# Fitting a nanobody to a DUF2493 protein

The surface this nanobody covered had three main parts: a loop carrying a tryptophan, a helix presenting both charged and hydrophobic side chains, and the edge of a beta strand. They belong to the target, a DUF2493 domain-containing protein from Planctomycetales.

Target sequence: MKVLVCGSRGWTRKDLIFDQLQLLEGEVIVIHGAARGADTHAGEVAEELNFDVFACPADWKRYGRAAGIIRNRQMLDDYQPELVLAFVRNWGRSPGSRHTVDLALQRGLDVRVFDEAGPLEVEL

Starting nanobody (VHH): EVQLVESGGGLVQPGGSLRLSCAASGFTISGYSMAWFRQAPGKEREFVAESFSSRAKVYGASVVGRFTMSRDDSKNTVYLQMNSLRAEDTAVYYCAARDLRSPNWDFDYWGQGTLVTVSS

Every structure and binding outcome here was predicted by computation, not measured. Residues are numbered sequentially along each chain, without an antibody numbering scheme. All substitutions were in the binder, and each mutant was built on and compared with the running best, initially the starting design.

## 1. E50F+V58I+F107Y

In CDR2, Glu50 hydrogen-bonded to target Trp91 and formed a salt bridge with target Arg98, while Val58 rested against target Trp91 and Leu120. In CDR3, Phe107 lay against target Arg98. The combination was worth a look because it severely impaired predicted binding.

The nanobody shifted, and its Tyr59 lost a backbone hydrogen bond to target Glu121. Phe50 and Tyr107 both contacted target Arg98, and Ile58 met target Trp91 and Val122. Losing the salt bridge probably hurt, though the three substitutions could not be separated here.

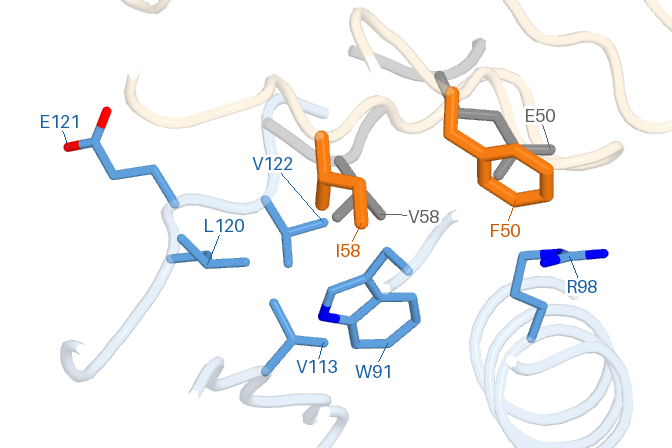
V58I and E50F near target Trp91, Arg98 and Val122, with old side chains in gray, new ones in orange and target residues in blue. Each close-up shows one of several predicted models, with close polar atoms joined by dashes; the text counts only contacts that most of the models share.

## 2. F52Y

Phe52 in CDR2 sat against target Trp91, Asp102 and Leu105, spanning loop and helix. Once F52Y was made, the modelled interaction was badly undermined.

Tyr52 kept the helix contacts but lost target Trp91, and binder Ala56 came away from target Leu105. Tyrosine adds only a hydroxyl, which suggests that this spot had little tolerance for extra length or polarity.

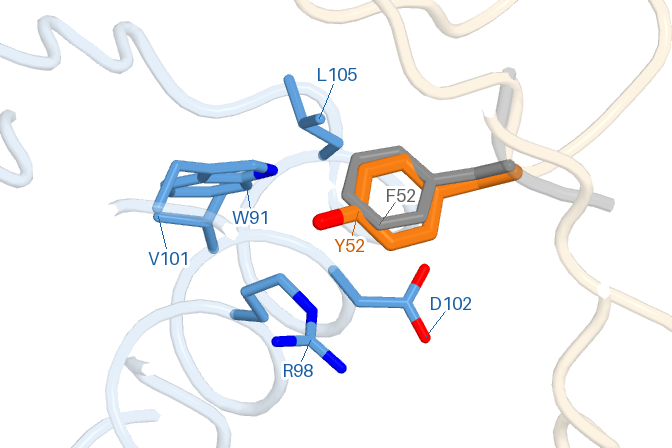
F52Y among target Trp91, Asp102 and Leu105.

## 3. P103D+N104G+F107Y

In CDR3, Pro103 grazed target Ile69, Asn104 had no lasting contact, and Phe107 leaned on target Arg98. In this mutant, interaction with the target was predicted to be disfavored.

Asp103 and Gly104 only brushed target Ile69. Tyr107 added a hydrogen bond to target Arg98, but binder Trp105 lost its packing against target Arg98 and Asp102. Removing a proline and adding a glycine may have loosened the loop that positioned the tryptophan.

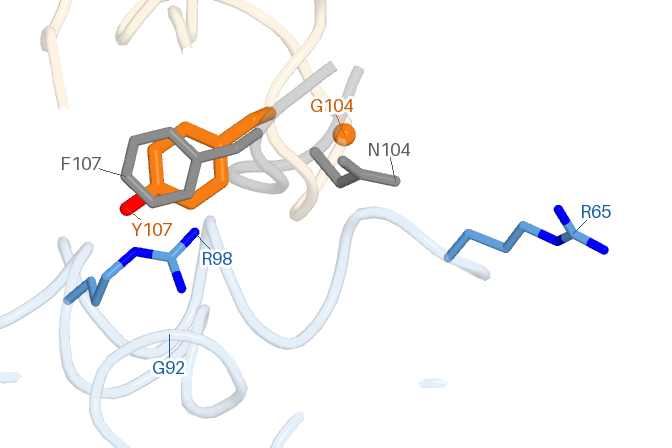
F107Y and N104G with target Arg65, Gly92 and Arg98.

## 4. E50I

Binder Glu50, the partner of target Trp91 and Arg98, was now replaced alone. The computed verdict on E50I was strongly detrimental.

The mutant could not be placed reliably on the target. Isoleucine's side chain can neither accept a hydrogen bond nor balance an arginine's charge, so the glutamate's polar contacts had probably anchored the nanobody.

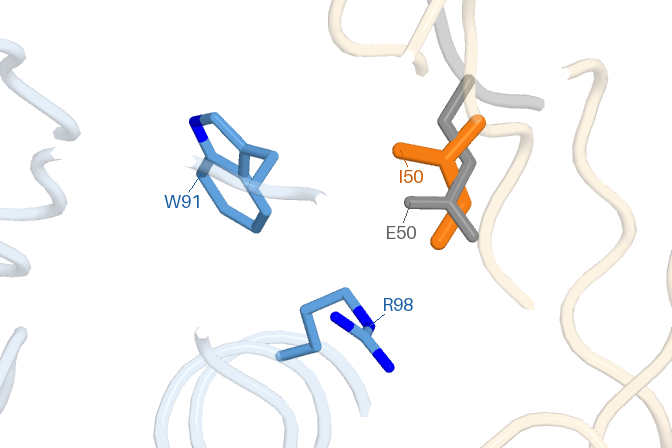
E50I beside target Trp91 and Arg98.

## 5. F52V+K57G+W105P

Binder Phe52 bridged the target's loop and helix, and Lys57 in CDR2 paired backbone to backbone with target Glu123. Trp105 in CDR3 covered target Pro95, Arg98, His99 and Asp102. This trio was notable for sharply impairing predicted binding.

No dependable arrangement of the complex emerged. Two large aromatic surfaces were gone, and glycine could have made the paired backbone floppier. Any of these changes might have contributed.

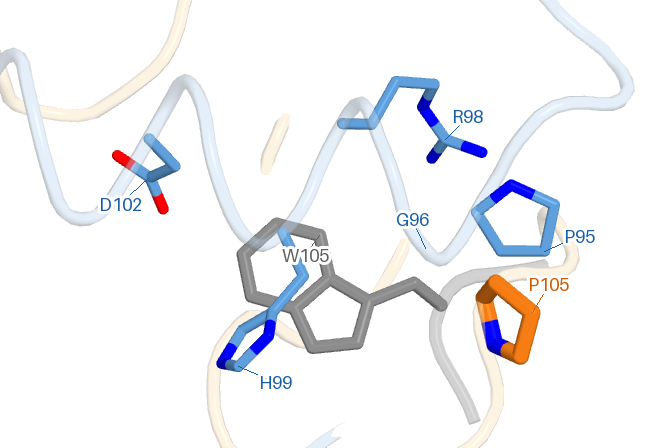
W105P laid onto the earlier design's pose, with target Pro95, Arg98, His99 and Asp102.

## 6. K57Y+D106V+F107L

Besides its backbone bond, binder Lys57 packed against target Glu123. In CDR3, Asp106 skimmed target Pro95 and Phe107 contacted target Arg98. With these substitutions in place, the modelled interaction was weakened.

Tyr57 kept the backbone bond, which needs no particular side chain, but lost the packing. Neither Val106 nor Leu107 held a steady contact, and binder Trp105 lost its backbone hydrogen bond to target Arg98. A looser hold on that arginine plausibly contributed.

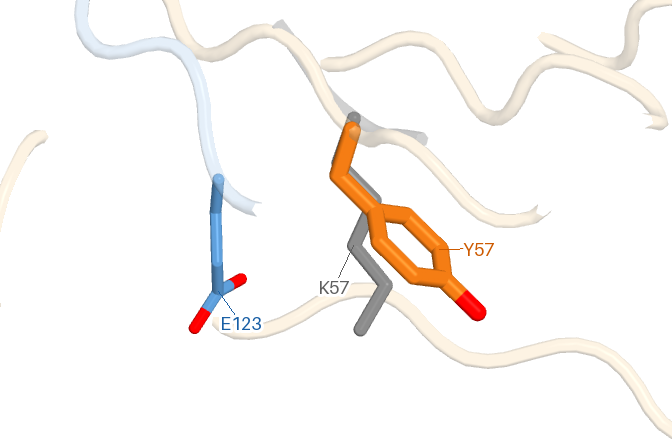
K57Y next to target Glu123.

## 7. F52E

Glutamate replaced the binder ring that lay against target Trp91, Asp102 and Leu105. Under F52E, binding was expected to be heavily disfavored.

The modelled nanobody had no clear position on the target. The likely trouble was a negative charge placed in a largely hydrophobic spot, right beside the acidic target Asp102.

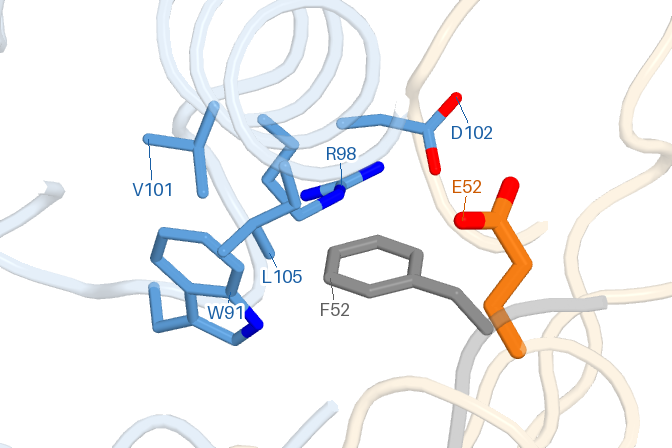
F52E with target Trp91, Asp102 and Leu105.

## 8. L100K+P103E+D106E

These CDR3 positions lay at the fringe of the interface: Leu100 had no stable contact, Pro103 brushed target Ile69, and Asp106 brushed target Pro95. The predicted effect was beneficial, and this mutant became the running best.

Glu103 still only grazed target Ile69, while Lys100 and Glu106 had no steady target partners. Binder Tyr59 lost its packing against target Glu123. The contacts did not explain the gain, although the new charges might have altered the loop's preferred shape.

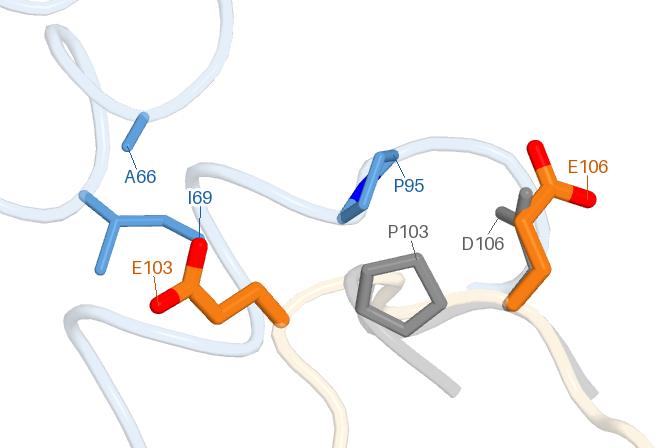
P103E and D106E with target Ala66, Ile69 and Pro95.

## 9. V58I

Binder Val58 nestled against target Trp91 and Leu120, and isoleucine lengthened it by one carbon. V58I deserved attention because it greatly impaired predicted binding.

Ile58 kept both partners and also reached target Val113 and Val122, so lost contacts were not the explanation. Valine may already have filled the available space, in which case the additional contacts reflected crowding.

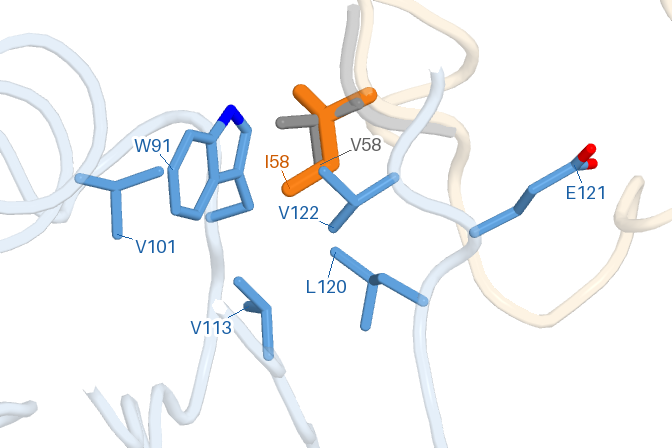
V58I among target Trp91, Val113, Leu120 and Val122.

## 10. F52M

Binder Phe52, still against target Trp91, Asp102 and Leu105, gave way to a flexible hydrophobic chain. Once F52M was made, the predicted interaction was weakened.

Met52 touched target Trp91, Arg98 and Asp102 but not Leu105. Binder framework residues Val64 and Gly65 also lost contacts with target Leu120 and Glu121, respectively. The penalty was milder than with tyrosine or glutamate, suggesting that hydrophobicity did part of the job and the ring's shape did the rest.

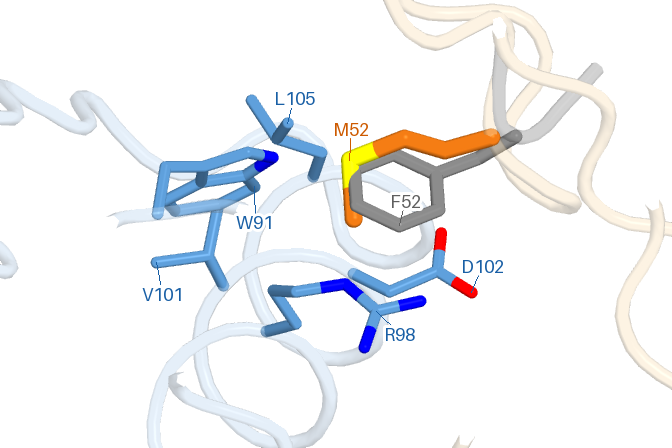
F52M near target Trp91, Arg98, Asp102 and Leu105.

## 11. A56G

Ala56 in CDR2 rested on target Leu105. Under A56G, predicted binding was essentially unaffected, and the running best kept its alanine.

Gly56 made only glancing contact with target Leu105 and Glu123. Nearby, binder Ser54 gained a hydrogen bond to target Asp102 and packing against target Gln106. Either the methyl group mattered little or these adjustments compensated for it.

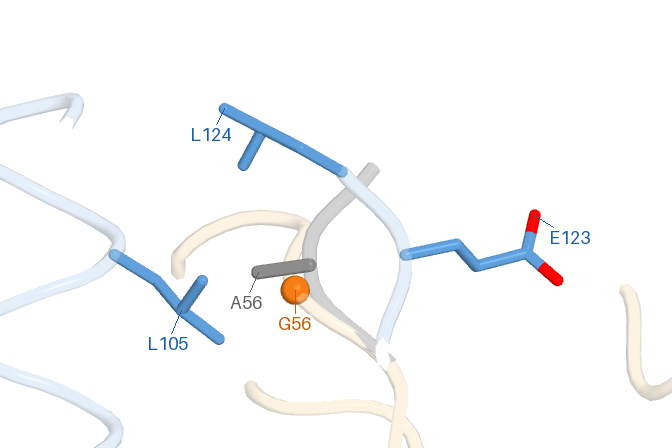
A56G with target Leu105, Glu123 and Leu124.

## 12. K100L

Binder Lys100, which had no persistent target contact, was returned to its original leucine. The computed verdict was strongly detrimental.

Leu100 just reached target Asp102, and binder Gly65 lost its backbone hydrogen bond to target Glu121. This reversal isolated the value of lysine, at least alongside binder Glu103 and Glu106. Its positive charge may have attracted target Asp102 or balanced the acidic CDR3 loop, neither of which requires steady contact.

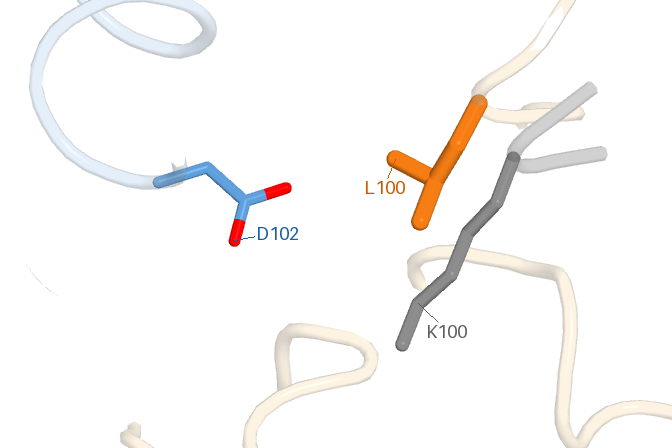
K100L beside target Asp102.

## 13. F52Y

Tyrosine was tried again, now with the revised CDR3, where binder Phe52 met target Trp91, Asp102 and Leu105. The repeat was informative because it severely impaired predicted binding.

This time no trustworthy pose was found. A large penalty in both backgrounds pointed to a local problem with the hydroxyl.

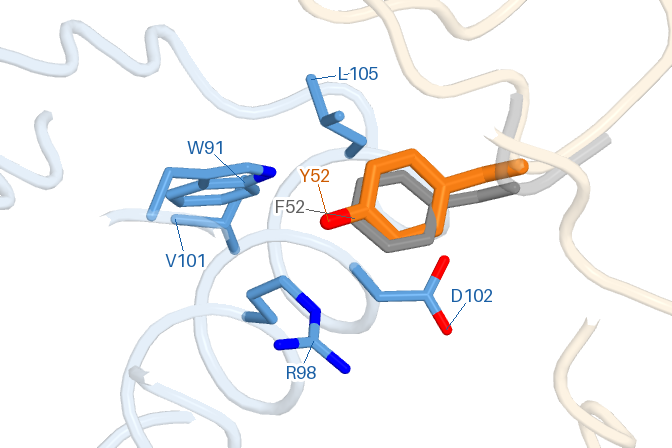
F52Y with target Trp91, Val101, Asp102 and Leu105.

## 14. R55D+V58W+Y59F

In CDR2, Arg55 lightly touched target Glu123 and Leu124, and Val58 contacted target Trp91 and Leu120. Binder Tyr59 paired with the backbone of target Glu121 and hydrogen-bonded to target Glu123. Once all three were replaced, the modelled interaction was deeply undermined.

The pose was too uncertain to read contacts from. Tryptophan probably overfilled a site where even isoleucine had fared poorly. Phe59 also lacked the tyrosine hydroxyl, and Asp55 could have repelled target Glu123.

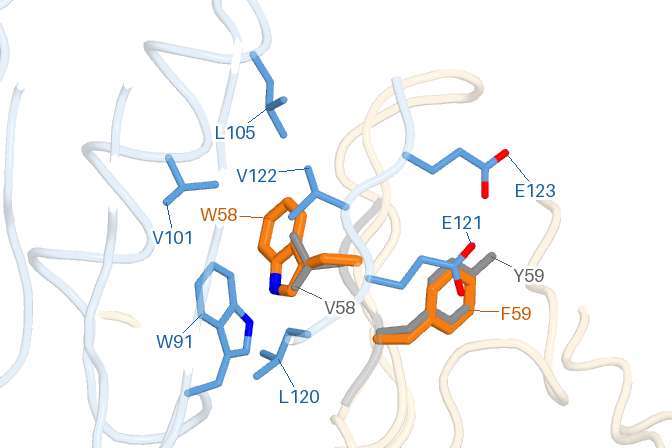
V58W and Y59F laid onto the earlier design's pose, with target Trp91, Leu120, Glu121 and Glu123.

## 15. E50R+F52L+R55K

Binder Glu50 bonded to target Trp91 and Arg98, binder Phe52 spanned loop and helix, and binder Arg55 skimmed target Glu123 and Leu124. With this combination, interaction was predicted to be strongly disfavored.

No convincing complex formed in the model. Arg50 would have put a positive charge opposite target Arg98, turning attraction into repulsion. That was a plausible cause, but so was the loss of the Phe52 ring.

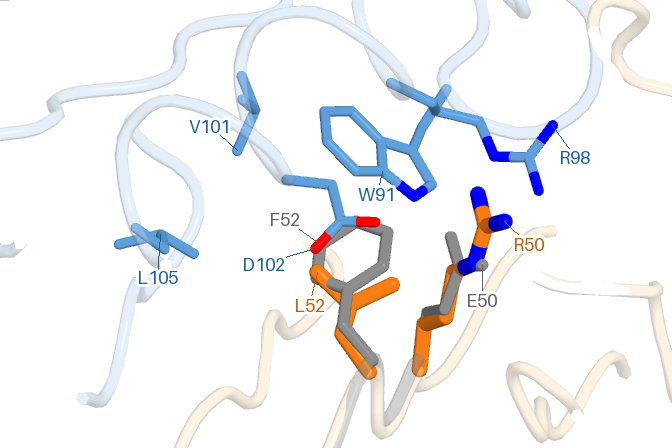
E50R and F52L laid onto the earlier design's pose, with target Trp91, Arg98 and Leu105.

## 16. R98N

The binder's own Arg98, in CDR3, sat close to the target's Arg98, which happened to share its number. R98N was computed to be beneficial, and this mutant became the running best.

Binder Asn98 hydrogen-bonded to the target arginine, so a likely repulsion had become a favorable polar contact. Binder Phe52 also gained packing against target Arg98 and Val101. These gains apparently outweighed losses elsewhere, including the contact between binder Trp105 and target Pro95.

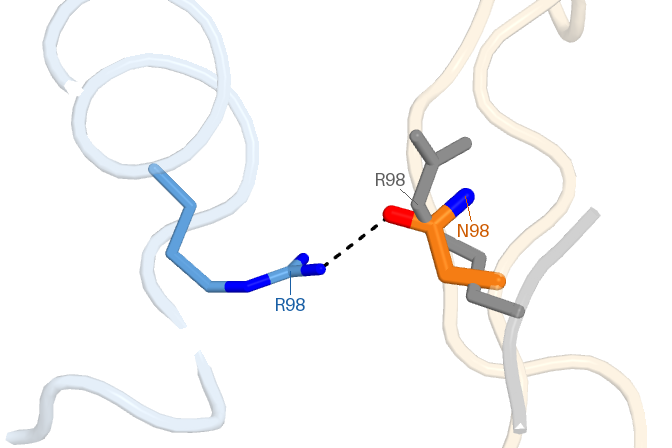
The binder's R98N next to target Arg98.

## 17. A56I

Binder Ala56, lying against target Leu105, was exchanged for a larger, branched residue. A56I was worth a look because it hardly moved predicted binding. It was not carried forward.

Ile56 contacted target Leu105, Gln106 and Leu124, but binder Phe52 lost target Val101 and Leu105. The gains and losses may have cancelled. Together with the glycine result, this suggested a position tolerant of different sizes.

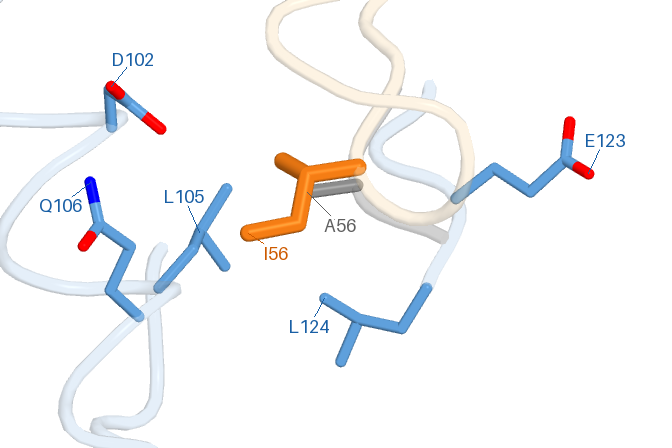
A56I among target Leu105, Gln106 and Leu124.

## What this target wants from a binder

The best design overall was mutant 16, carrying R98N+L100K+P103E+D106E. It had a confidently modelled interface and was predicted to bind far better than the start.

Final sequence: EVQLVESGGGLVQPGGSLRLSCAASGFTISGYSMAWFRQAPGKEREFVAESFSSRAKVYGASVVGRFTMSRDDSKNTVYLQMNSLRAEDTAVYYCAANDKRSENWEFDYWGQGTLVTVSS

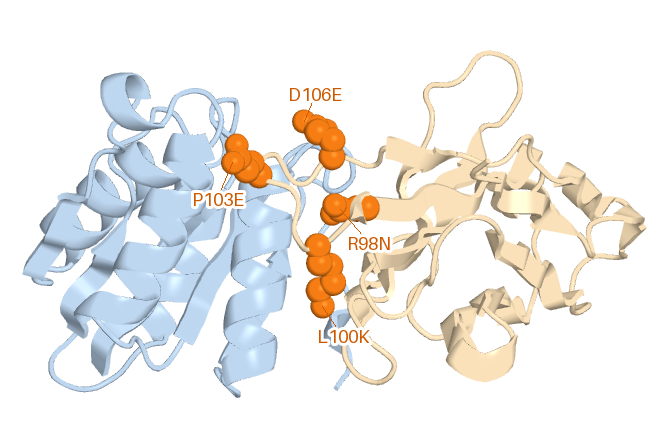
The whole final complex, with the target in pale blue, the binder in pale orange and the side chains changed from the start as orange spheres.

CDR2 carried much of the interface. The predictions favored glutamate at binder position 50 to engage target Trp91 and Arg98, phenylalanine at 52 to span loop and helix, and a compact valine at 58. Binder Lys57 and Tyr59 paired with the target's strand edge, while framework Phe37 and Phe47 covered target Gly92 and Trp91.

In CDR3, the aromatic Trp105 and Phe107 lay against the target helix, though neither was substituted alone. The predicted gains came from adjusting the charges around them. The models favored a neutral, polar asparagine at 98 facing the target arginine, and a lysine at 100, which in the final complex formed a salt bridge with target Asp102. The separate contributions of binder Glu103 and Glu106 remained unknown.

The predictions argued against removing the acid at binder position 50, putting a polar or non-aromatic side chain at 52, enlarging 58, or placing a positive charge next to target Arg98. Binder position 56 left room for variation, with no predicted gain from either substitution tried.